The target is a four helix bundle protein from Bacteroidota.

Target sequence: MKGSENIIVKLTFDFALEIINYCETLEANKRFVIANQLLKSGTSIGTNVREAQNAESKKDFIHKFKIAAKEIEETIYWLDLCHFSKSYPDCSHLKTQIQPITKIIKI

Starting nanobody, numbered sequentially along the chain: EVQLLESGGGLVQPGGSLRLSCAASGRTSSIAVSGWFRQAPGKGREFVATIFIEYGLPYYGDSVKGRFTISRDNSKNTAYLQMNSLRAEDTAVYYCAAVTEDDLGELLYGLYPYWGQGTQVTVSS

Co-folded model of the target and the binder:
Amino acid sequence: MKGSENIIVKLTFDFALEIINYCETLEANKRFVIANQLLKSGTSIGTNVREAQNAESKKDFIHKFKIAAKEIEETIYWLDLCHFSKSYPDCSHLKTQIQPITKIIKI
Amino acid sequence: EVQLLESGGGLVQPGGSLRLSCAASGRTSSIAVSGWFRQAPGKGREFVATIFIEYGLPYYGDSVKGRFTISRDNSKNTAYLQMNSLRAEDTAVYYCAAVTEDDLGELLYGLYPYWGQGTQVTVSS
């Protein structure tokens, strides 16, 4: 990210990187179905935020962030499933990392 | 409604340390995010660090990661920037900035509504 960076873009990009790393751990433990779902929802937060940076109108901008908000809810659900599934790798850092993202986007 | 005042700047030798403070007054209980930016002569304003107060989560610019630490003392409504291993390129006016709970939407646009007046940090041998 460059000089005068938008923090929400940075937060969601960094979150996506950590999601990728965690999903690779899930795949190493043969949790392919959950890994695929979590990867899709977790990285879609950032893709929609990035699309919003090129929005043609305020309505388009808000719409992209509303989509990101729905992806956040899905991601939290998958992370909760991973968290309460005692044989799954620890994801507490992701559950913490998503909190400021959630607070900003769901305004 | 929120006023910010930086302190702790000064002259320091390369490799040295300084701690900057950002005292907040006014509606301080509503502050959700504190941050630090800097501006060297002839350059644009650069992101240094931010902390999400509720979660205690810091983020750092690449040029300062590993050398600077942001923290907050909520009882004093003061944010701190501990600067270690200072280099000549760290010379700048350092500004603290804040976002309130009511203004969190401004972060979607990368905006901080509240700014201090700045404190000078000079790293020179």

None of these binders was made or assayed; all structures and binding effects are predictions.

When the binder substitutions F52D and Y59W are modeled, the complex is destabilized relative to the starting design, which remains the reference. Both lie in CDR2: F52 originally rests against target L11, P100 and I104, and Y59 against L11. The variant cannot be placed reliably on the target. A carboxylate probably suits this nonpolar patch poorly, but the trial does not separate the two substitutions.

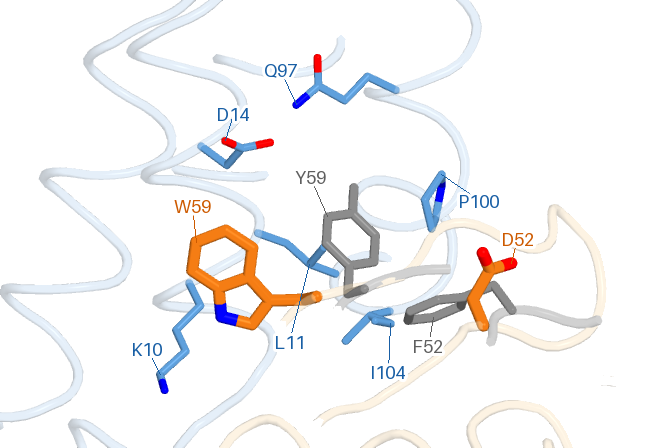
F52D and Y59W near target L11, P100 and I104, with old side chains gray, new ones orange and target residues blue. These views use one predicted model apiece and draw its polar contacts as dashes; the text follows the consensus of the predictions, so the two can differ.

With T50N and F52V, the predicted complex seems far more loosely bound. In the reference, binder T50 touches target I7, extending the nonpolar contact made by F52. No dependable binding geometry emerges. A more polar amide at 50, a shorter side chain at 52, or both may be responsible.

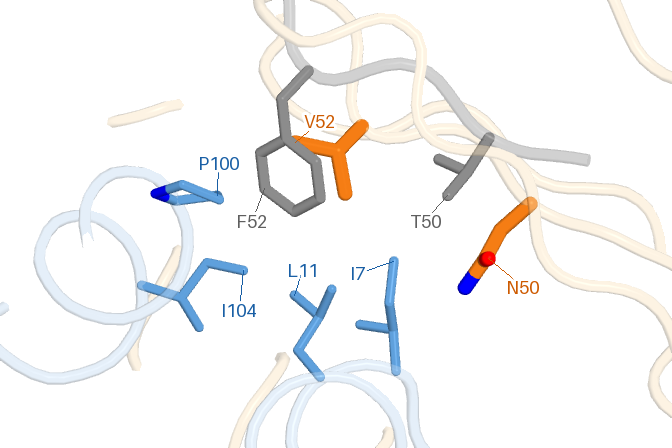
T50N and F52V near target I7, L11, P100 and I104.

With F52L and L57F in place, the binder is predicted to match the reference, and neither is kept. L52 retains target P100 but loses L11 and I104, while F57 covers target T96 and P100 as leucine does. Sizable hydrophobic residues appear acceptable here, although one substitution could be offsetting the other.

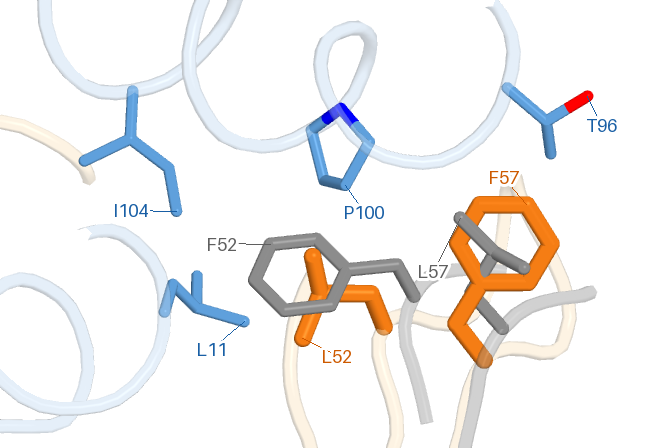
F52L and L57F near target L11, T96, P100 and I104.

When G110T is modeled in CDR3, the stability of the complex is essentially unaffected, so glycine stays. Threonine turns a glancing contact with target N6 into a fuller one. Elsewhere, binder K65 approaches target K10, and repulsion between these positive charges may cancel any benefit.

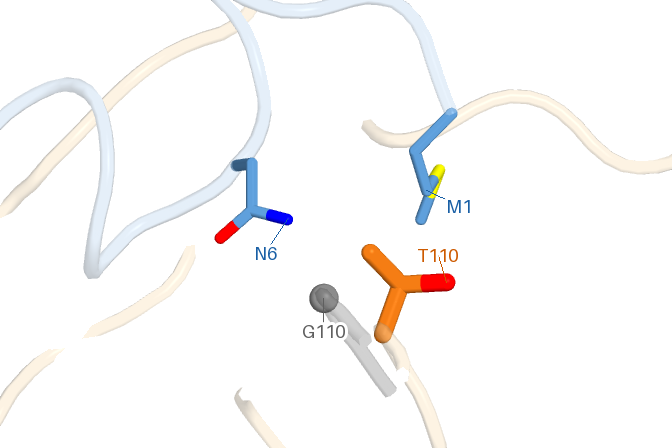
G110T near target M1 and N6.

With Y55H, the computed complex seems just as tightly bound, and the reference stands. In CDR2, Y55 lies across target Q99, P100 and K103. The smaller histidine reaches only Q99 but hydrogen bonds to it, suggesting an even trade of surface coverage for a polar interaction.

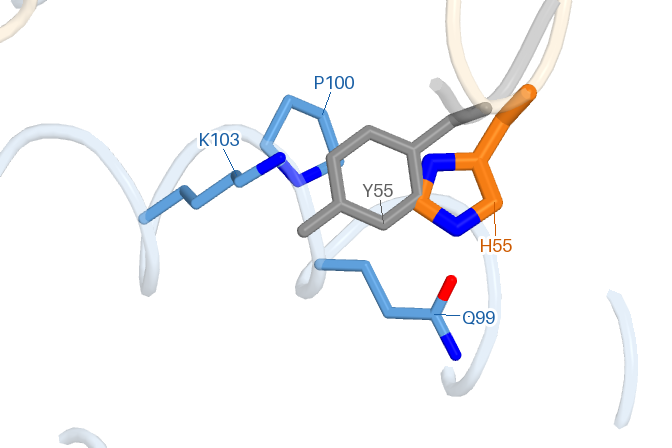
Y55H near target Q99, P100 and K103.

With Y112W in place, the binder outperforms the reference in predicted binding and replaces it. Tyrosine at this CDR3 position has no persistent target contact, whereas tryptophan just reaches target I7. The larger ring may help shield that nonpolar side chain, though so light a contact is an incomplete explanation.

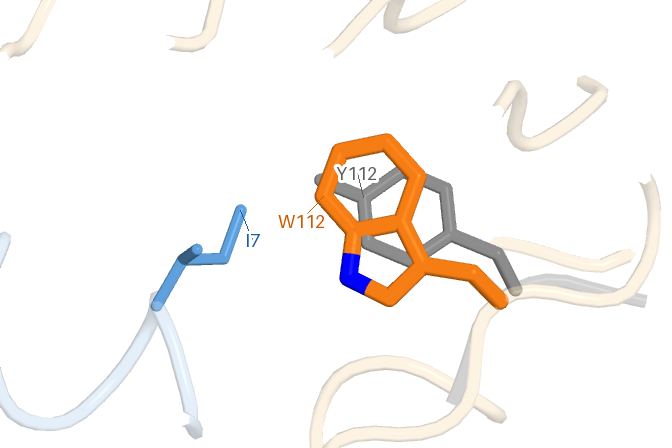
Y112W near target I7.

When Y55W is modeled, the complex is stabilized, and the substitution is carried forward. In the current reference, Y55 contacts only target Q99 and P100; tryptophan also reaches K103. The broad indole plausibly spans both the proline ring and the hydrocarbon part of the lysine.

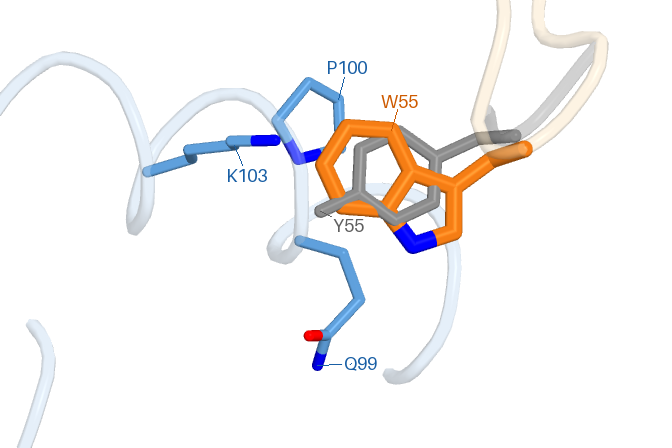
Y55W near target Q99, P100 and K103.

With L111E, the modeled complex seems about as tightly bound as before, and leucine is retained. In CDR3, L111 makes no lasting target contact, while glutamate lies against target K2. Binder framework residues F37 and F47 also meet target G3 and E5, respectively, and binder R45 gains a backbone hydrogen bond to target S4. These additions near the target's N terminus bring no evident advantage.

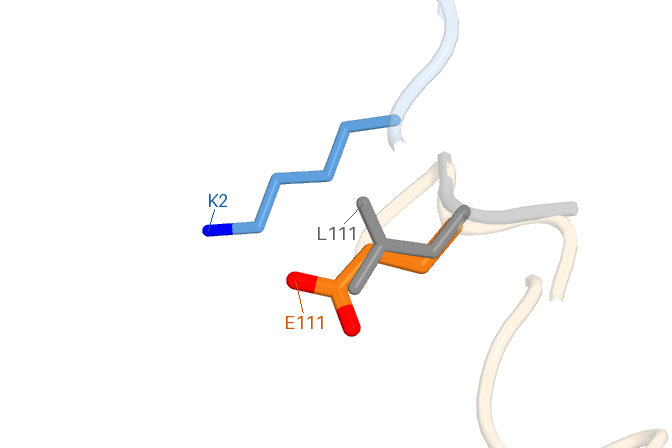
L111E near target K2.

With L107T in place, the binder is predicted to underperform the reference by a wide margin. L107 in CDR3 bridges target I7 and I104. Threonine keeps only I7, and neighboring binder L108 loses target F61. A short, polar side chain appears unable to span the two isoleucines.

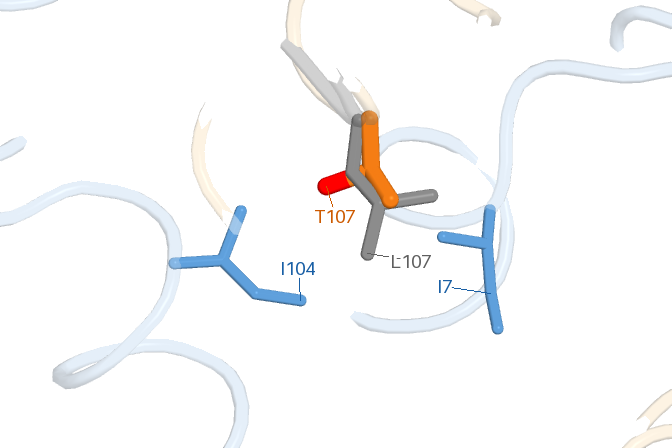
L107T near target I7 and I104.

When G105S is modeled, the complex is about equally stable, and serine is not adopted. It firms up a marginal CDR3 contact with target I107, and binder K65 is no longer close to target K10. Neither change yields a clear benefit.

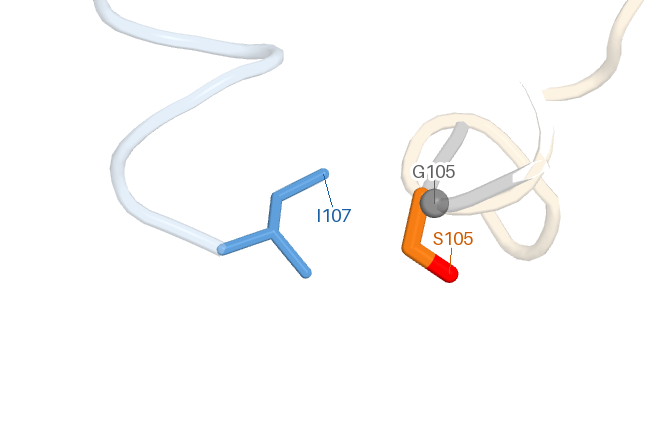
G105S near target I107.

With Y59F and L108M, the predicted complex seems more tightly bound, and both enter the reference. F59 sheds a hydroxyl and stays against target L11. In CDR3, M108 preserves the backbone hydrogen bond to target N6 and the contacts with F65, I104 and I105, while exchanging F61 for I107. Flexible methionine may fit this hydrophobic pocket better, or phenylalanine may better suit L11; their contributions are unresolved.

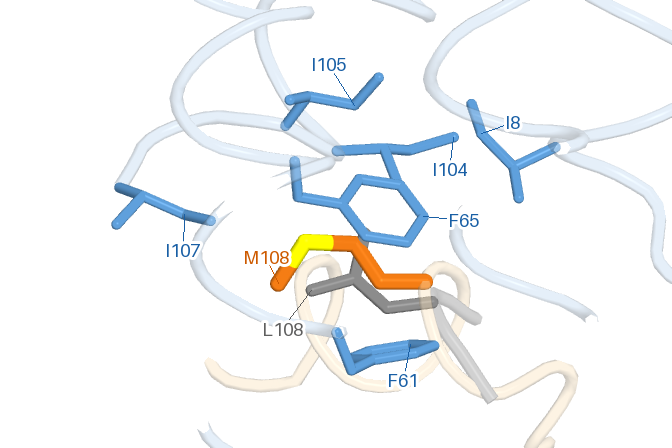
L108M near target F61, F65, I104, I105 and I107.

With M108F in place, the binder falls far below the reference in predicted binding. Phenylalanine loses target I107 but adds I8, V49, A52, Q53 and F61, including a backbone hydrogen bond to Q53. Meanwhile, binder D62 loses its salt bridge to target K10, and binder W112 leaves target I7. The rigid ring may settle into the pocket at the expense of the wider interface.

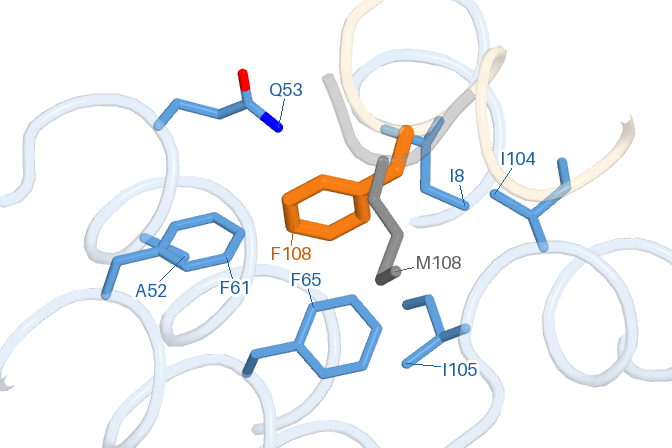
M108F near target I8, A52, Q53, F61, F65, I104 and I105.

When L107F is modeled, the complex is strongly destabilized. Phenylalanine still touches target I7 and I104, but binder M108 loses target I105. Together with the threonine result, this suggests a site sized for leucine, where either smaller or bulkier replacements disturb the adjacent residue.

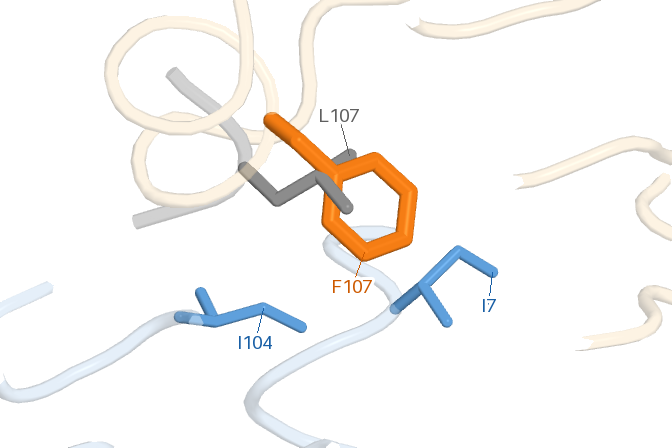
L107F near target I7 and I104.

With L111E, now on the updated reference, the computed complex again seems just as tightly bound, and leucine stays. Neither residue contacts the target consistently this time, which suggests that the position contributes little to binding.

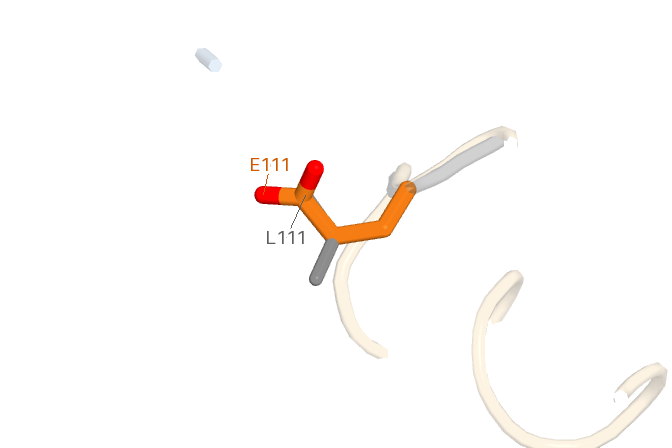
L111E, with no target residue close enough to be drawn.

With W55R and L57K in place, the binder is expected to underperform the reference severely. Arginine gives up target Q99, P100 and K103 for T96, while lysine leaves P100 and only grazes D14 and Q97. Binder F59 and L104 gain target I7 and I104, respectively, but the binder's D62 salt bridge and W112 contact disappear. Two flexible cations probably make poor substitutes for hydrophobic cover around target P100, especially near the positive K103.

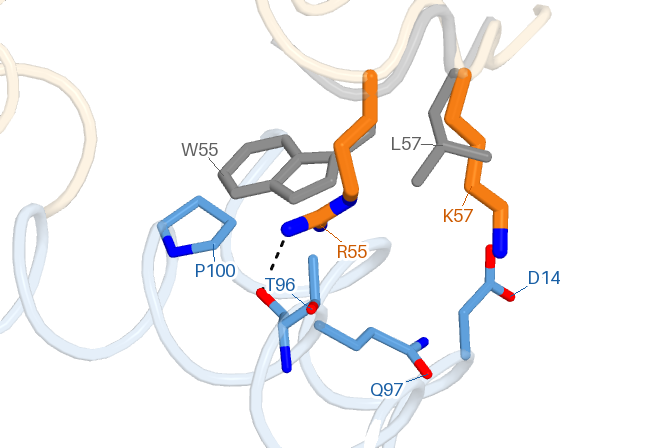
W55R and L57K near target D14, T96, Q97 and P100, with the old binder laid onto the new pose.

When G105E and M108W are modeled, the complex is stabilized, and this variant becomes the reference. Binder position 105 merely shifts a faint contact from target I104 to I107. W108 keeps all of methionine's contacts, recovers target F61 and hydrogen bonds to the backbone of target I104. Its indole NH, a donor that phenylalanine lacks, could explain why the two aromatics fare differently, although a contribution from E105 cannot be excluded.

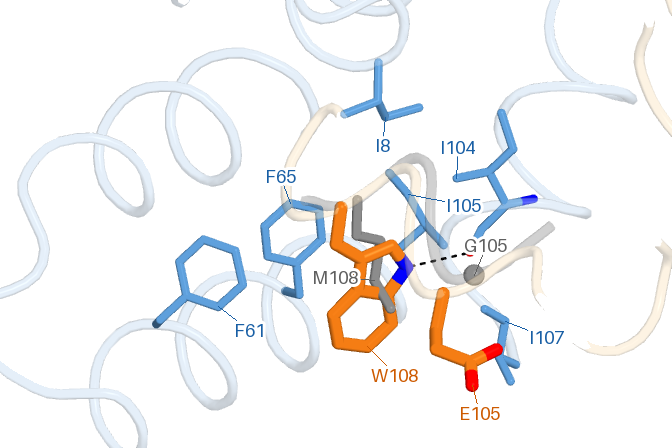
G105E and M108W near target F61, F65, I104, I105 and I107.

With W108S, the modeled complex seems much more loosely bound. Serine retains the backbone hydrogen bond to target N6 and the F65 contact, but loses F61, I104, I105 and I107. Binder T50 gains target I7, and at target K10 a backbone hydrogen bond from binder Y60 appears as the F59 contact is lost. These adjustments apparently cannot compensate for a largely vacant pocket.

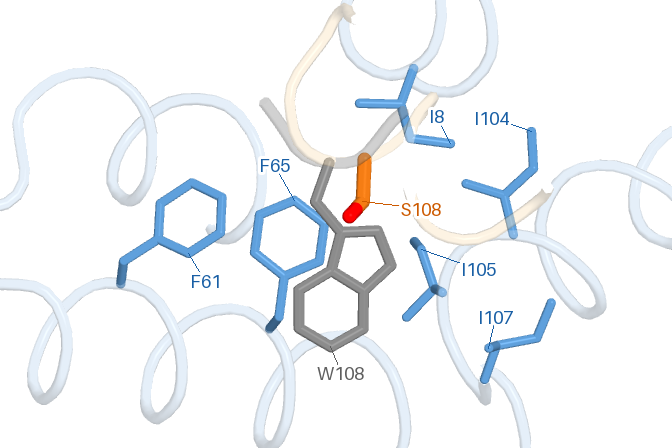
W108S near target F61, F65, I104, I105 and I107.

With W108D in place, the binder is predicted to trail the reference by a large margin. Like serine, aspartate keeps only the target N6 backbone hydrogen bond and the F65 contact. It probably underfills the pocket while adding the cost of a charge in nonpolar surroundings.

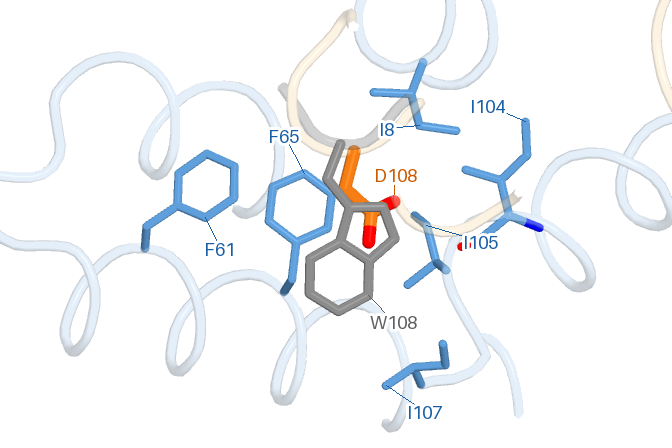
W108D near target F61, F65, I104, I105 and I107.

When E54K and L57D are modeled in CDR2, the complex is greatly destabilized, and the reference is unchanged. E54 forms a salt bridge with target K103, whereas K54 finds no stable partner. D57 only brushes target P100, where leucine covers both T96 and P100. Target I7 also loses binder W112 while gaining T50 and F59. The broken charge pair, the reduced hydrophobic cover, or both could account for the loss.

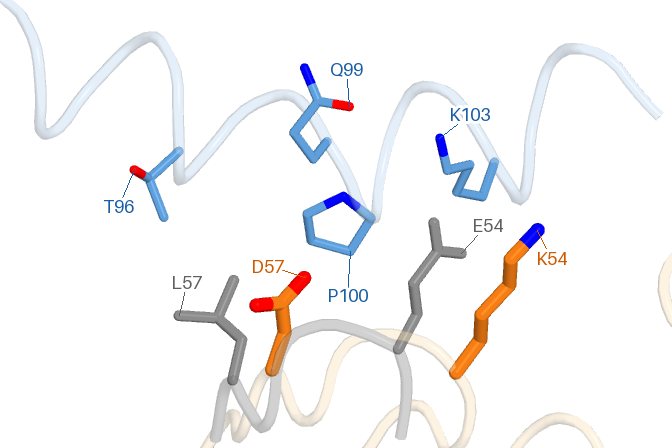
E54K and L57D near target T96, Q99, P100 and K103.

The best design overall carries Y55W, Y59F, G105E, L108W and Y112W. It is predicted to bind far better than the starting nanobody, with a confidently modeled interface.

Final sequence: EVQLLESGGGLVQPGGSLRLSCAASGRTSSIAVSGWFRQAPGKGREFVATIFIEWGLPFYGDSVKGRFTISRDNSKNTAYLQMNSLRAEDTAVYYCAAVTEDDLEELWYGLWPYWGQGTQVTVSS

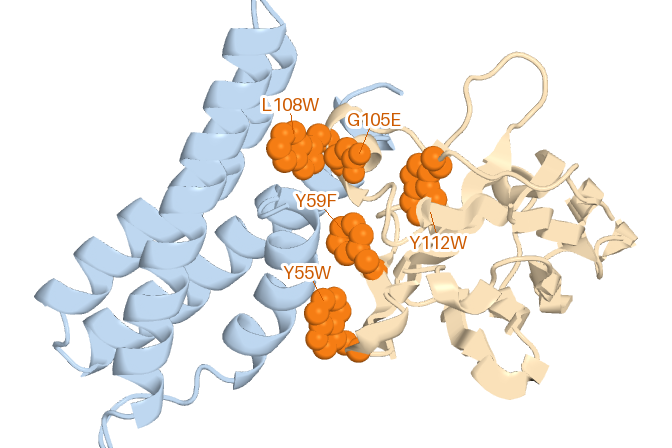
The final complex, with the target pale blue, the binder pale orange and side chains that differ from the start as orange spheres.

The predictions favor a mostly hydrophobic interface carried by CDR2 and CDR3. In CDR3, they prefer leucine at 107, between target I7 and I104, and tryptophan at 108, in the pocket formed by target F61, F65, I104, I105 and I107. Leucine and methionine are also accommodated in that pocket. Tryptophan at binder 112 adds cover over target I7.

In CDR2, the favored arrangement places tryptophan at 55 across target Q99, P100 and K103, with substantial nonpolar side chains at 52, 57 and 59 covering target L11, T96, P100 and I104. Binder E54 and E101 pair with target K103, although neither is tested alone.

The predictions argue against threonine or phenylalanine at binder 107, and against serine, aspartate or phenylalanine at 108. Paired substitutions also caution against charges at 52, 55 and 57, charge reversal at 54, and valine at 52 combined with asparagine at 50. Extra contacts at 105, 110 or 111 bring little on their own, so the models appear to reward a good fit at the central hydrophobic sites more than added contact at the edges.